Q: The target is a methanol metabolism-related C-type cytochrome from Alphaproteobacteria.

Target sequence: MENGRWYTAEDIPTFKIAEDGTVDYSTFSGYRRYSAECHVCHGPDGEGSTYAPALKNSVLKLDYYEFQEIVASGKQDVNTAANLVMPAFGTNKNVWCYIDDIYVYLLARGAGDLPRGRPGKREDKSDDFTAQEDSCMNG

Starting nanobody: QLQLVESGGGLVQAGGSMRLSCAASRNINIQTMGWHRQAPGKQRELVAKIARKYIKYADSVKGRFTISRDNTKNTVYLQMNSLKVEDTAVYYCAAFVRSERQYYWGQGTQVTVSS

A: The structures, and every verdict on whether a swap helps, harms or preserves binding, are computed rather than measured.

Q: Numbering each chain sequentially, what does K49H in the nanobody's CDR2 do?

A: It is predicted to weaken binding greatly. K49 forms a salt bridge with target D63, and the mutant has no reliable pose. A shorter, mostly neutral histidine may be a poor substitute in this setting.

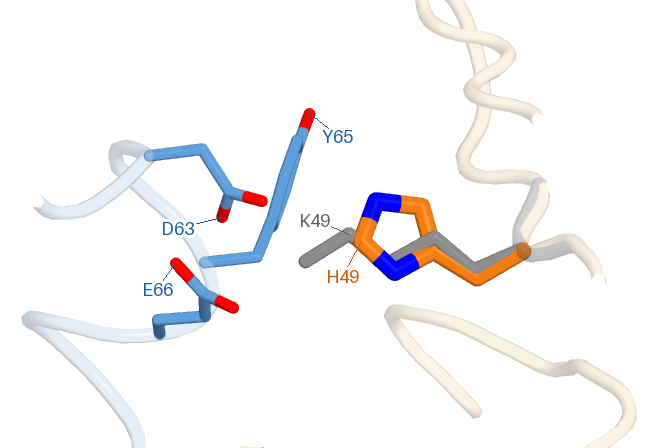
K49H overlaid on the starting pose, with the old side chain gray, the new one orange, and target D63, Y65 and E66 blue. Throughout, dashed lines are the polar contacts of just the one model drawn; the description keeps to bonds found in a majority of the models.

Q: What about F96K, in CDR3?

A: Predicted binding is much weaker. F96 rests against target E69, A72 and W96, whereas the mutant cannot be placed with confidence. Lysine probably cannot replace the ring's broad packing surface.

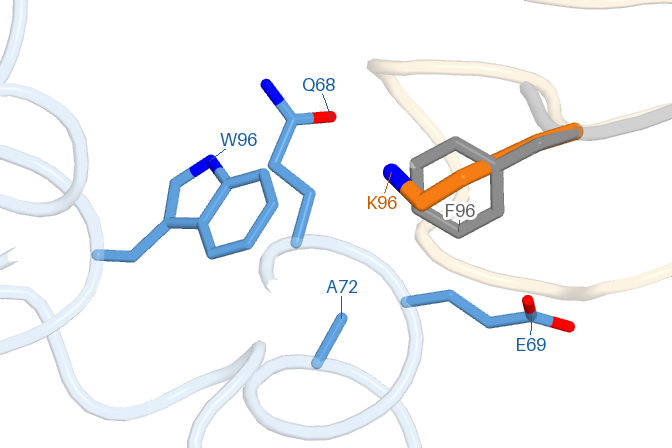
F96K on the starting pose, near target Q68, E69, A72 and W96.

Q: And T32N, in CDR1?

A: This swap is predicted to weaken binding. T32 only grazes target Y65, and asparagine's placement is uncertain. A more polar side chain may suit that aromatic neighbour less well.

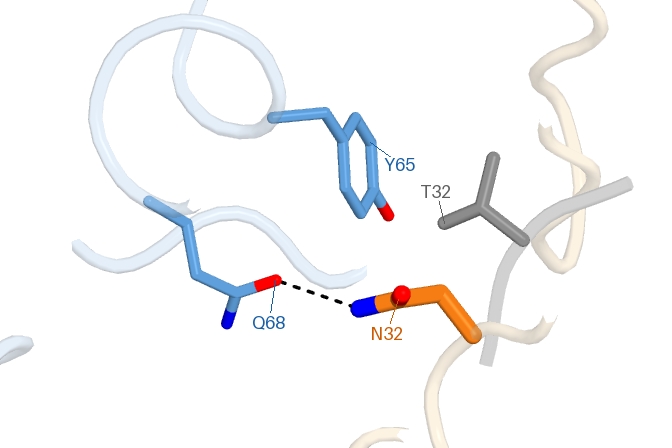
T32N beside target Y65 and Q68.

Q: How does R52V in CDR2 fare?

A: It is expected to weaken binding sharply. Valine cannot make R52's salt bridge to target D11, which may explain why no dependable pose emerges.

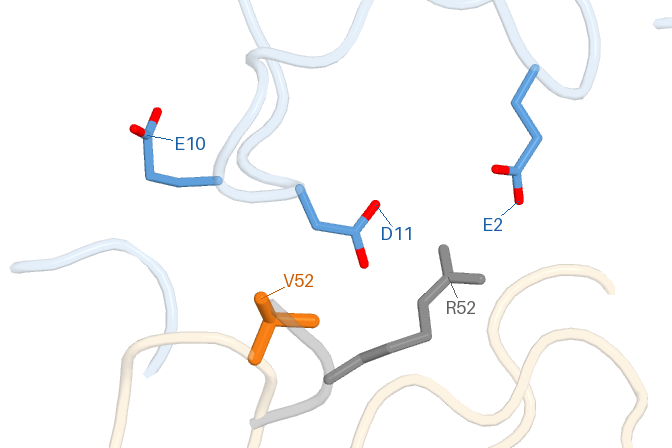
R52V with target E2, E10 and D11.

Q: What happens next door, with A51I?

A: Modelled binding weakens greatly. The small A51 sits against target Y65, and bulky isoleucine may not fit there, though the mutant's geometry is unresolved.

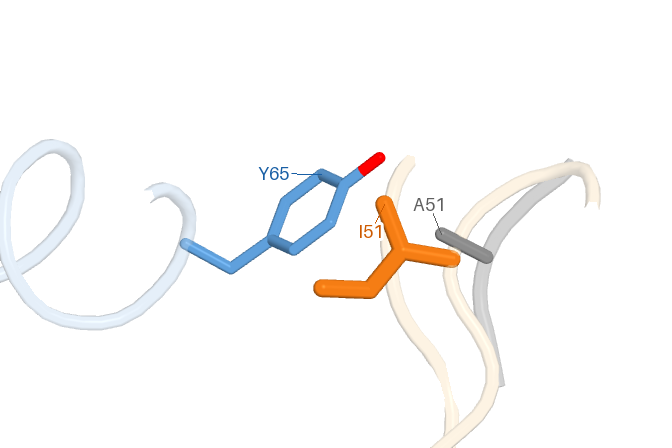
A51I on the starting pose, beside target Y65.

Q: What does R101K do in CDR3?

A: It is predicted to weaken binding severely. R101 lies against target G90 and W96 and hydrogen-bonds to the G90 backbone. Lysine keeps the charge but yields no trustworthy pose, so charge alone seems insufficient here.

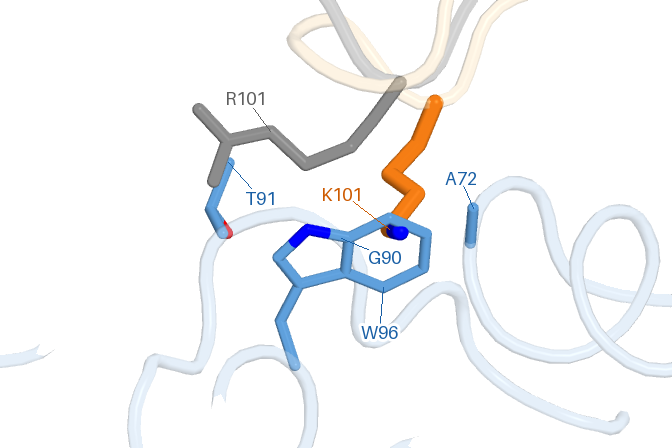
R101K on the starting pose, near target A72, G90, T91 and W96.

Q: And F96I in the same loop?

A: Weaker binding is predicted, with an uncertain pose. Isoleucine is hydrophobic, but its branched shape probably covers target E69, A72 and W96 less well than the flat ring.

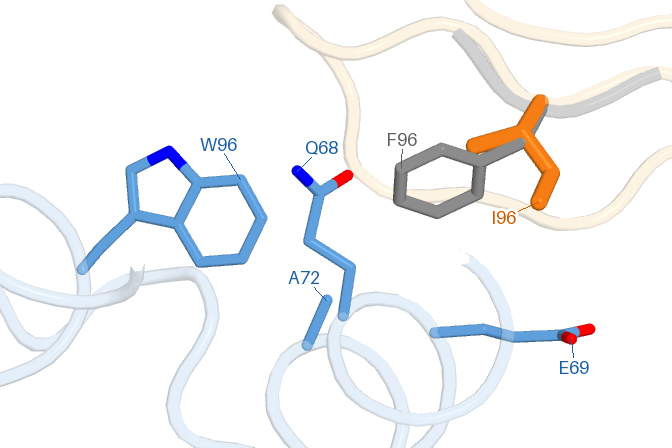
F96I on the starting pose, near target Q68, E69, A72 and W96.

Q: What about K53M, in CDR2?

A: Binding is predicted to weaken greatly, so the start remains the current lead. K53 touches target E10 and D11, forming a salt bridge with the latter. The mutant has no convincing pose, perhaps because this acidic patch prefers a positive neighbour.

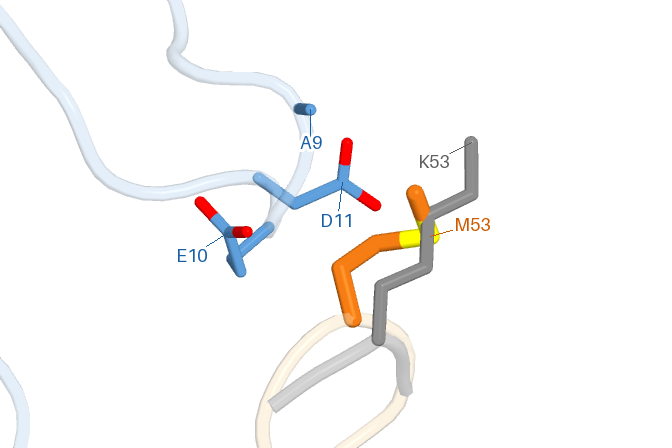
K53M on the starting pose, near target A9, E10 and D11.

Q: How does Y103R in CDR3 compare?

A: It is predicted to strengthen binding and becomes the current lead. Tyrosine merely rests on target E69, while arginine forms a salt bridge with it, the likely source of the gain. Binder T32 also settles against target Y65, although binder F96 loses target A72.

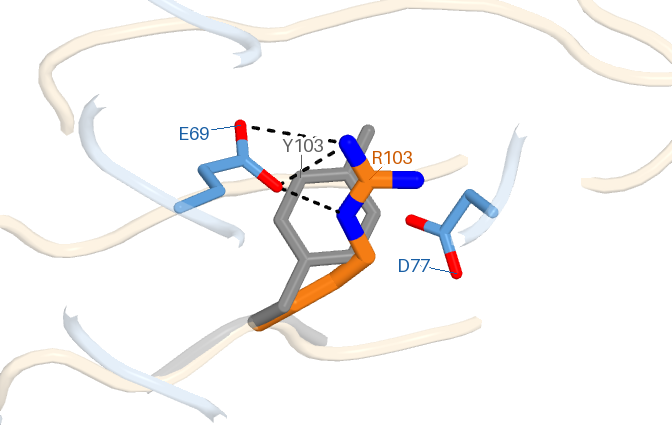
Y103R with target E69 and D77.

Q: On that lead, what does R52H/F96Y/R98I do across CDR2 and CDR3?

A: Predicted binding is far weaker, with no reliable pose. In the lead, R52 pairs with target D11, F96 touches target E69, and R98 hydrogen-bonds to target Y64 while lying on target W96. Losing both arginines may matter, but the effects cannot be separated.

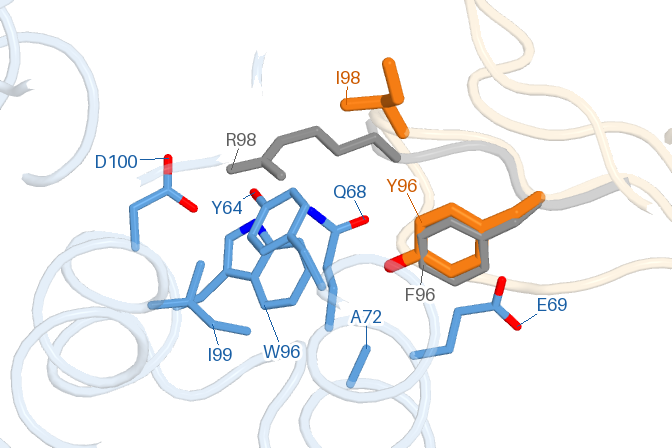
R98I and F96Y on the lead's pose, near target Y64, E69 and W96.

Q: And T32V, in CDR1?

A: This swap is predicted to strengthen binding, and it joins Y103R in the current lead. Both residues contact target Y65, but valine has a methyl in place of the hydroxyl, which probably suits the ring better. Binder F96 and R98 gain contacts with target Q68, and R103 adds packing against target E69, while K53 loses its salt bridge to target D11.

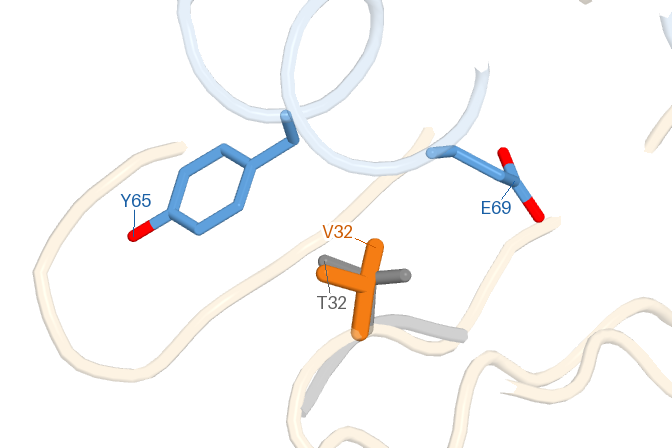
T32V beside target Y65 and E69.

Q: What does F96L in CDR3 do from there?

A: It is predicted to weaken binding greatly. Phenylalanine presses against target Q68 and E69, whereas leucine only brushes Y65 and Q68, suggesting that it underfills the site. Binder R98 trades its hydrogen bond to target Q68 for a backbone one to W96, and binder R101 comes close to the like-charged target K93.

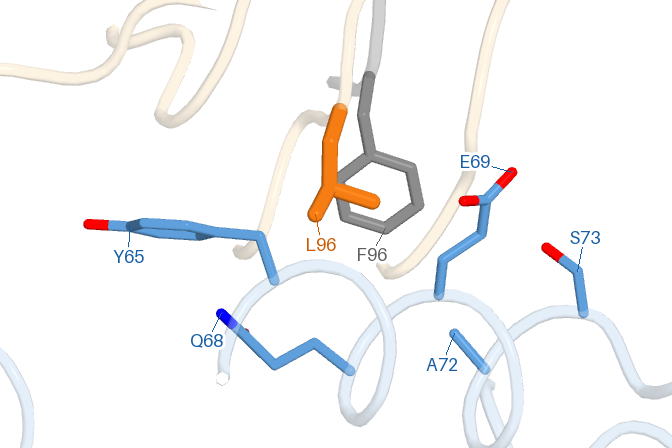
F96L with target Y65, Q68, E69, A72 and S73.

Q: What about R52S/K53N/R103L, in CDR2 and CDR3?

A: Much weaker binding is expected. The swaps remove the positive groups facing target D11, E10 and E69, and no credible pose remains. Lost charge pairing is a plausible cause, though no single swap can be blamed.

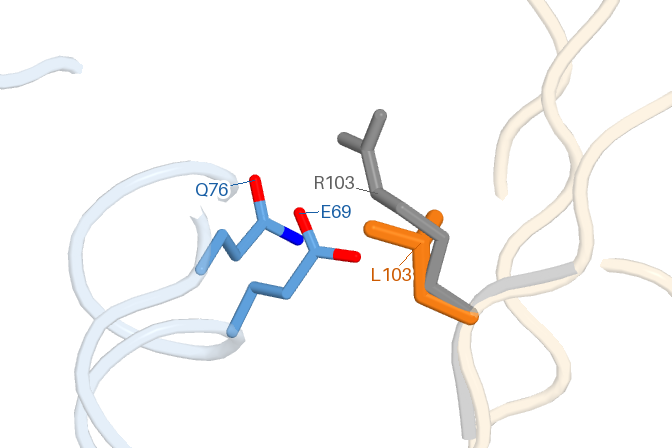
R103L on the lead's pose, near target E69 and Q76.

Q: And Y54D/K56L/R103Q, in the same loops?

A: Modelled binding weakens sharply, and the pose is unresolved. In the lead, Y54 contacts target I12, D63 and Y65, K56 pairs with target D63 and E66, and R103 pairs with target E69. Removing two positive charges and adding a negative one probably suits this acidic surface poorly.

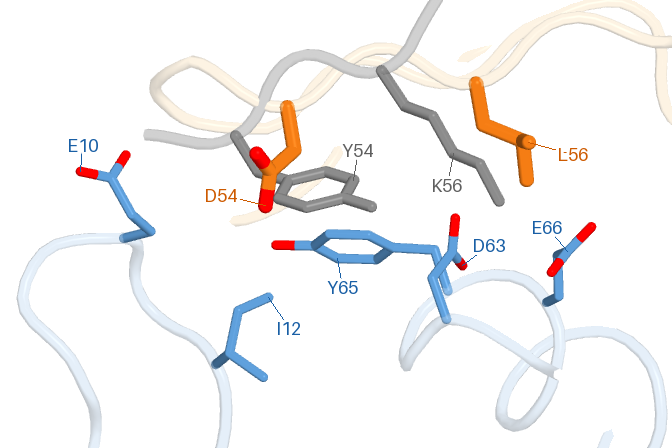
Y54D and K56L with target E10, I12, D63, Y65 and E66.

Q: How does V32L/K49H/R101G fare, with a swap in each CDR?

A: It is predicted to strengthen binding, and all three swaps enter the current lead. L32 keeps target Y65 and also reaches E69. H49 hydrogen-bonds to target D63 in place of the salt bridge, and G101 only skims the target surface around G90 and W96 that arginine held. Binder K53 regains its bridge to target D11 and F96 regains target A72, while K56 touches target D63 without bridging to it.

K49H alone was strongly unfavorable in the starting design, so context appears to matter. The larger leucine may help, but its share is not isolated.

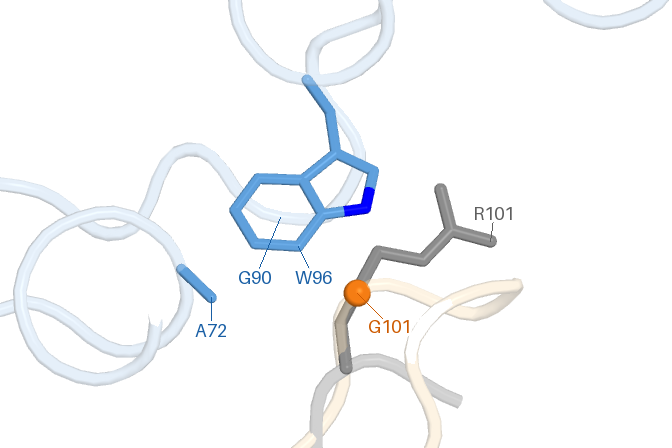
R101G with target A72, G90 and W96.

Q: What follows from H49L/Y54K/G101L, in CDR2 and CDR3?

A: Binding is predicted to weaken greatly. L49 exchanges the hydrogen bond to target D63 for contact with Y65. K54 forms a salt bridge with target D63 but lacks tyrosine's packing across E10, I12 and Y65, and L101 reaches target W96, C97, Q132 and C136. The pose shifts, separating binder Q31 from target Y65 and Q68, and binder L32 from target E69. These losses apparently outweigh the new contacts.

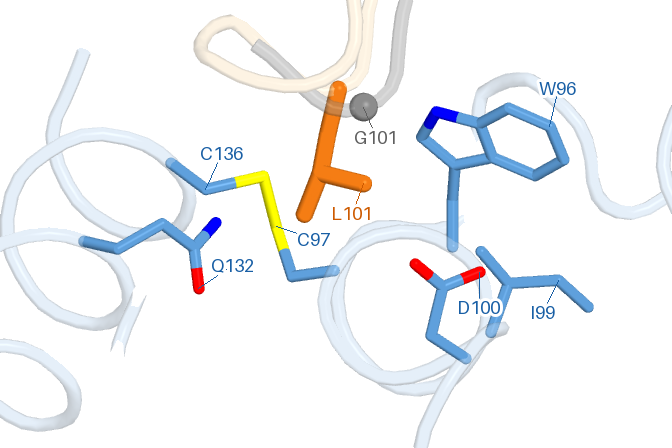
G101L with the old binder overlaid on the new pose, near target W96, C97, Q132 and C136.

Q: What about H49K/F96H/R98W, also in those loops?

A: The prediction is much weaker binding, without a dependable pose. Besides altering the partner of target D63, the mutant puts a more polar ring where F96 meets target Q68, E69, A72 and W96. It also removes R98, which hydrogen-bonds to target Y64 and Q68 and pairs with D100. Either CDR3 swap could be costly.

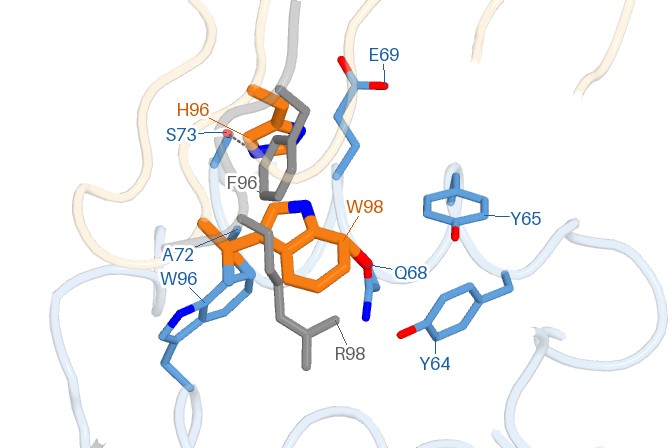
R98W and F96H with target Y64, Q68, E69, A72 and W96.

Q: And R52T/Y54G/R98L?

A: It is predicted to weaken binding severely. In CDR2 it removes the charge facing target D11 and the ring spanning target E10, I12, D63 and Y65. In CDR3, leucine cannot reproduce arginine's bonds to target Y64, Q68 and D100. Together, these losses may explain why the mutant cannot be placed reliably.

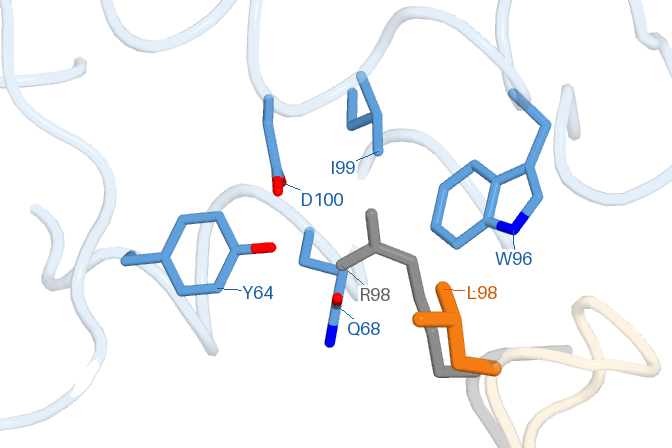
R98L on the lead's pose, near target Y64, Q68, W96, I99 and D100.

Q: Which design comes out best overall?

A: The one carrying T32L/K49H/R101G/Y103R relative to the start, a combination predicted to strengthen binding greatly, with a confidently modelled interface.

Its sequence: QLQLVESGGGLVQAGGSMRLSCAASRNINIQLMGWHRQAPGKQRELVAHIARKYIKYADSVKGRFTISRDNTKNTVYLQMNSLKVEDTAVYYCAAFVRSEGQRYWGQGTQVTVSS

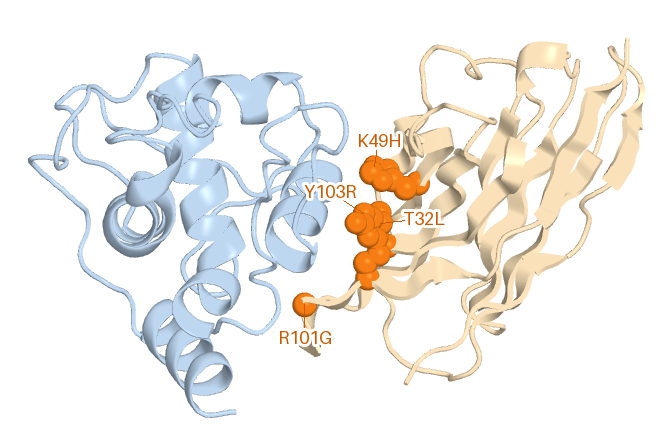
The whole final complex, with the target pale blue, the binder pale orange and the side chains that differ from the start as orange spheres.

Q: What does this target want from a binder?

A: The predictions favor positive side chains facing its acidic residues: binder R52 and K53 at target D11, K56 at E66, R98 at D100 and R103 at E69. Around target Y65, they favor a nonpolar binder residue at 32 and a small one at 51, alongside Q31 and the Y54 ring. At binder position 96, phenylalanine is preferred to lysine, isoleucine or leucine. Support for Y54, K56 and R98 comes only from contacts and combined swaps, support for Q31 only from contacts, and H49 and G101 are favored only together with L32.

The predictions argue against stripping charge from binder positions 52, 53 and 103, adding bulk at 51, making 32 more polar or replacing F96.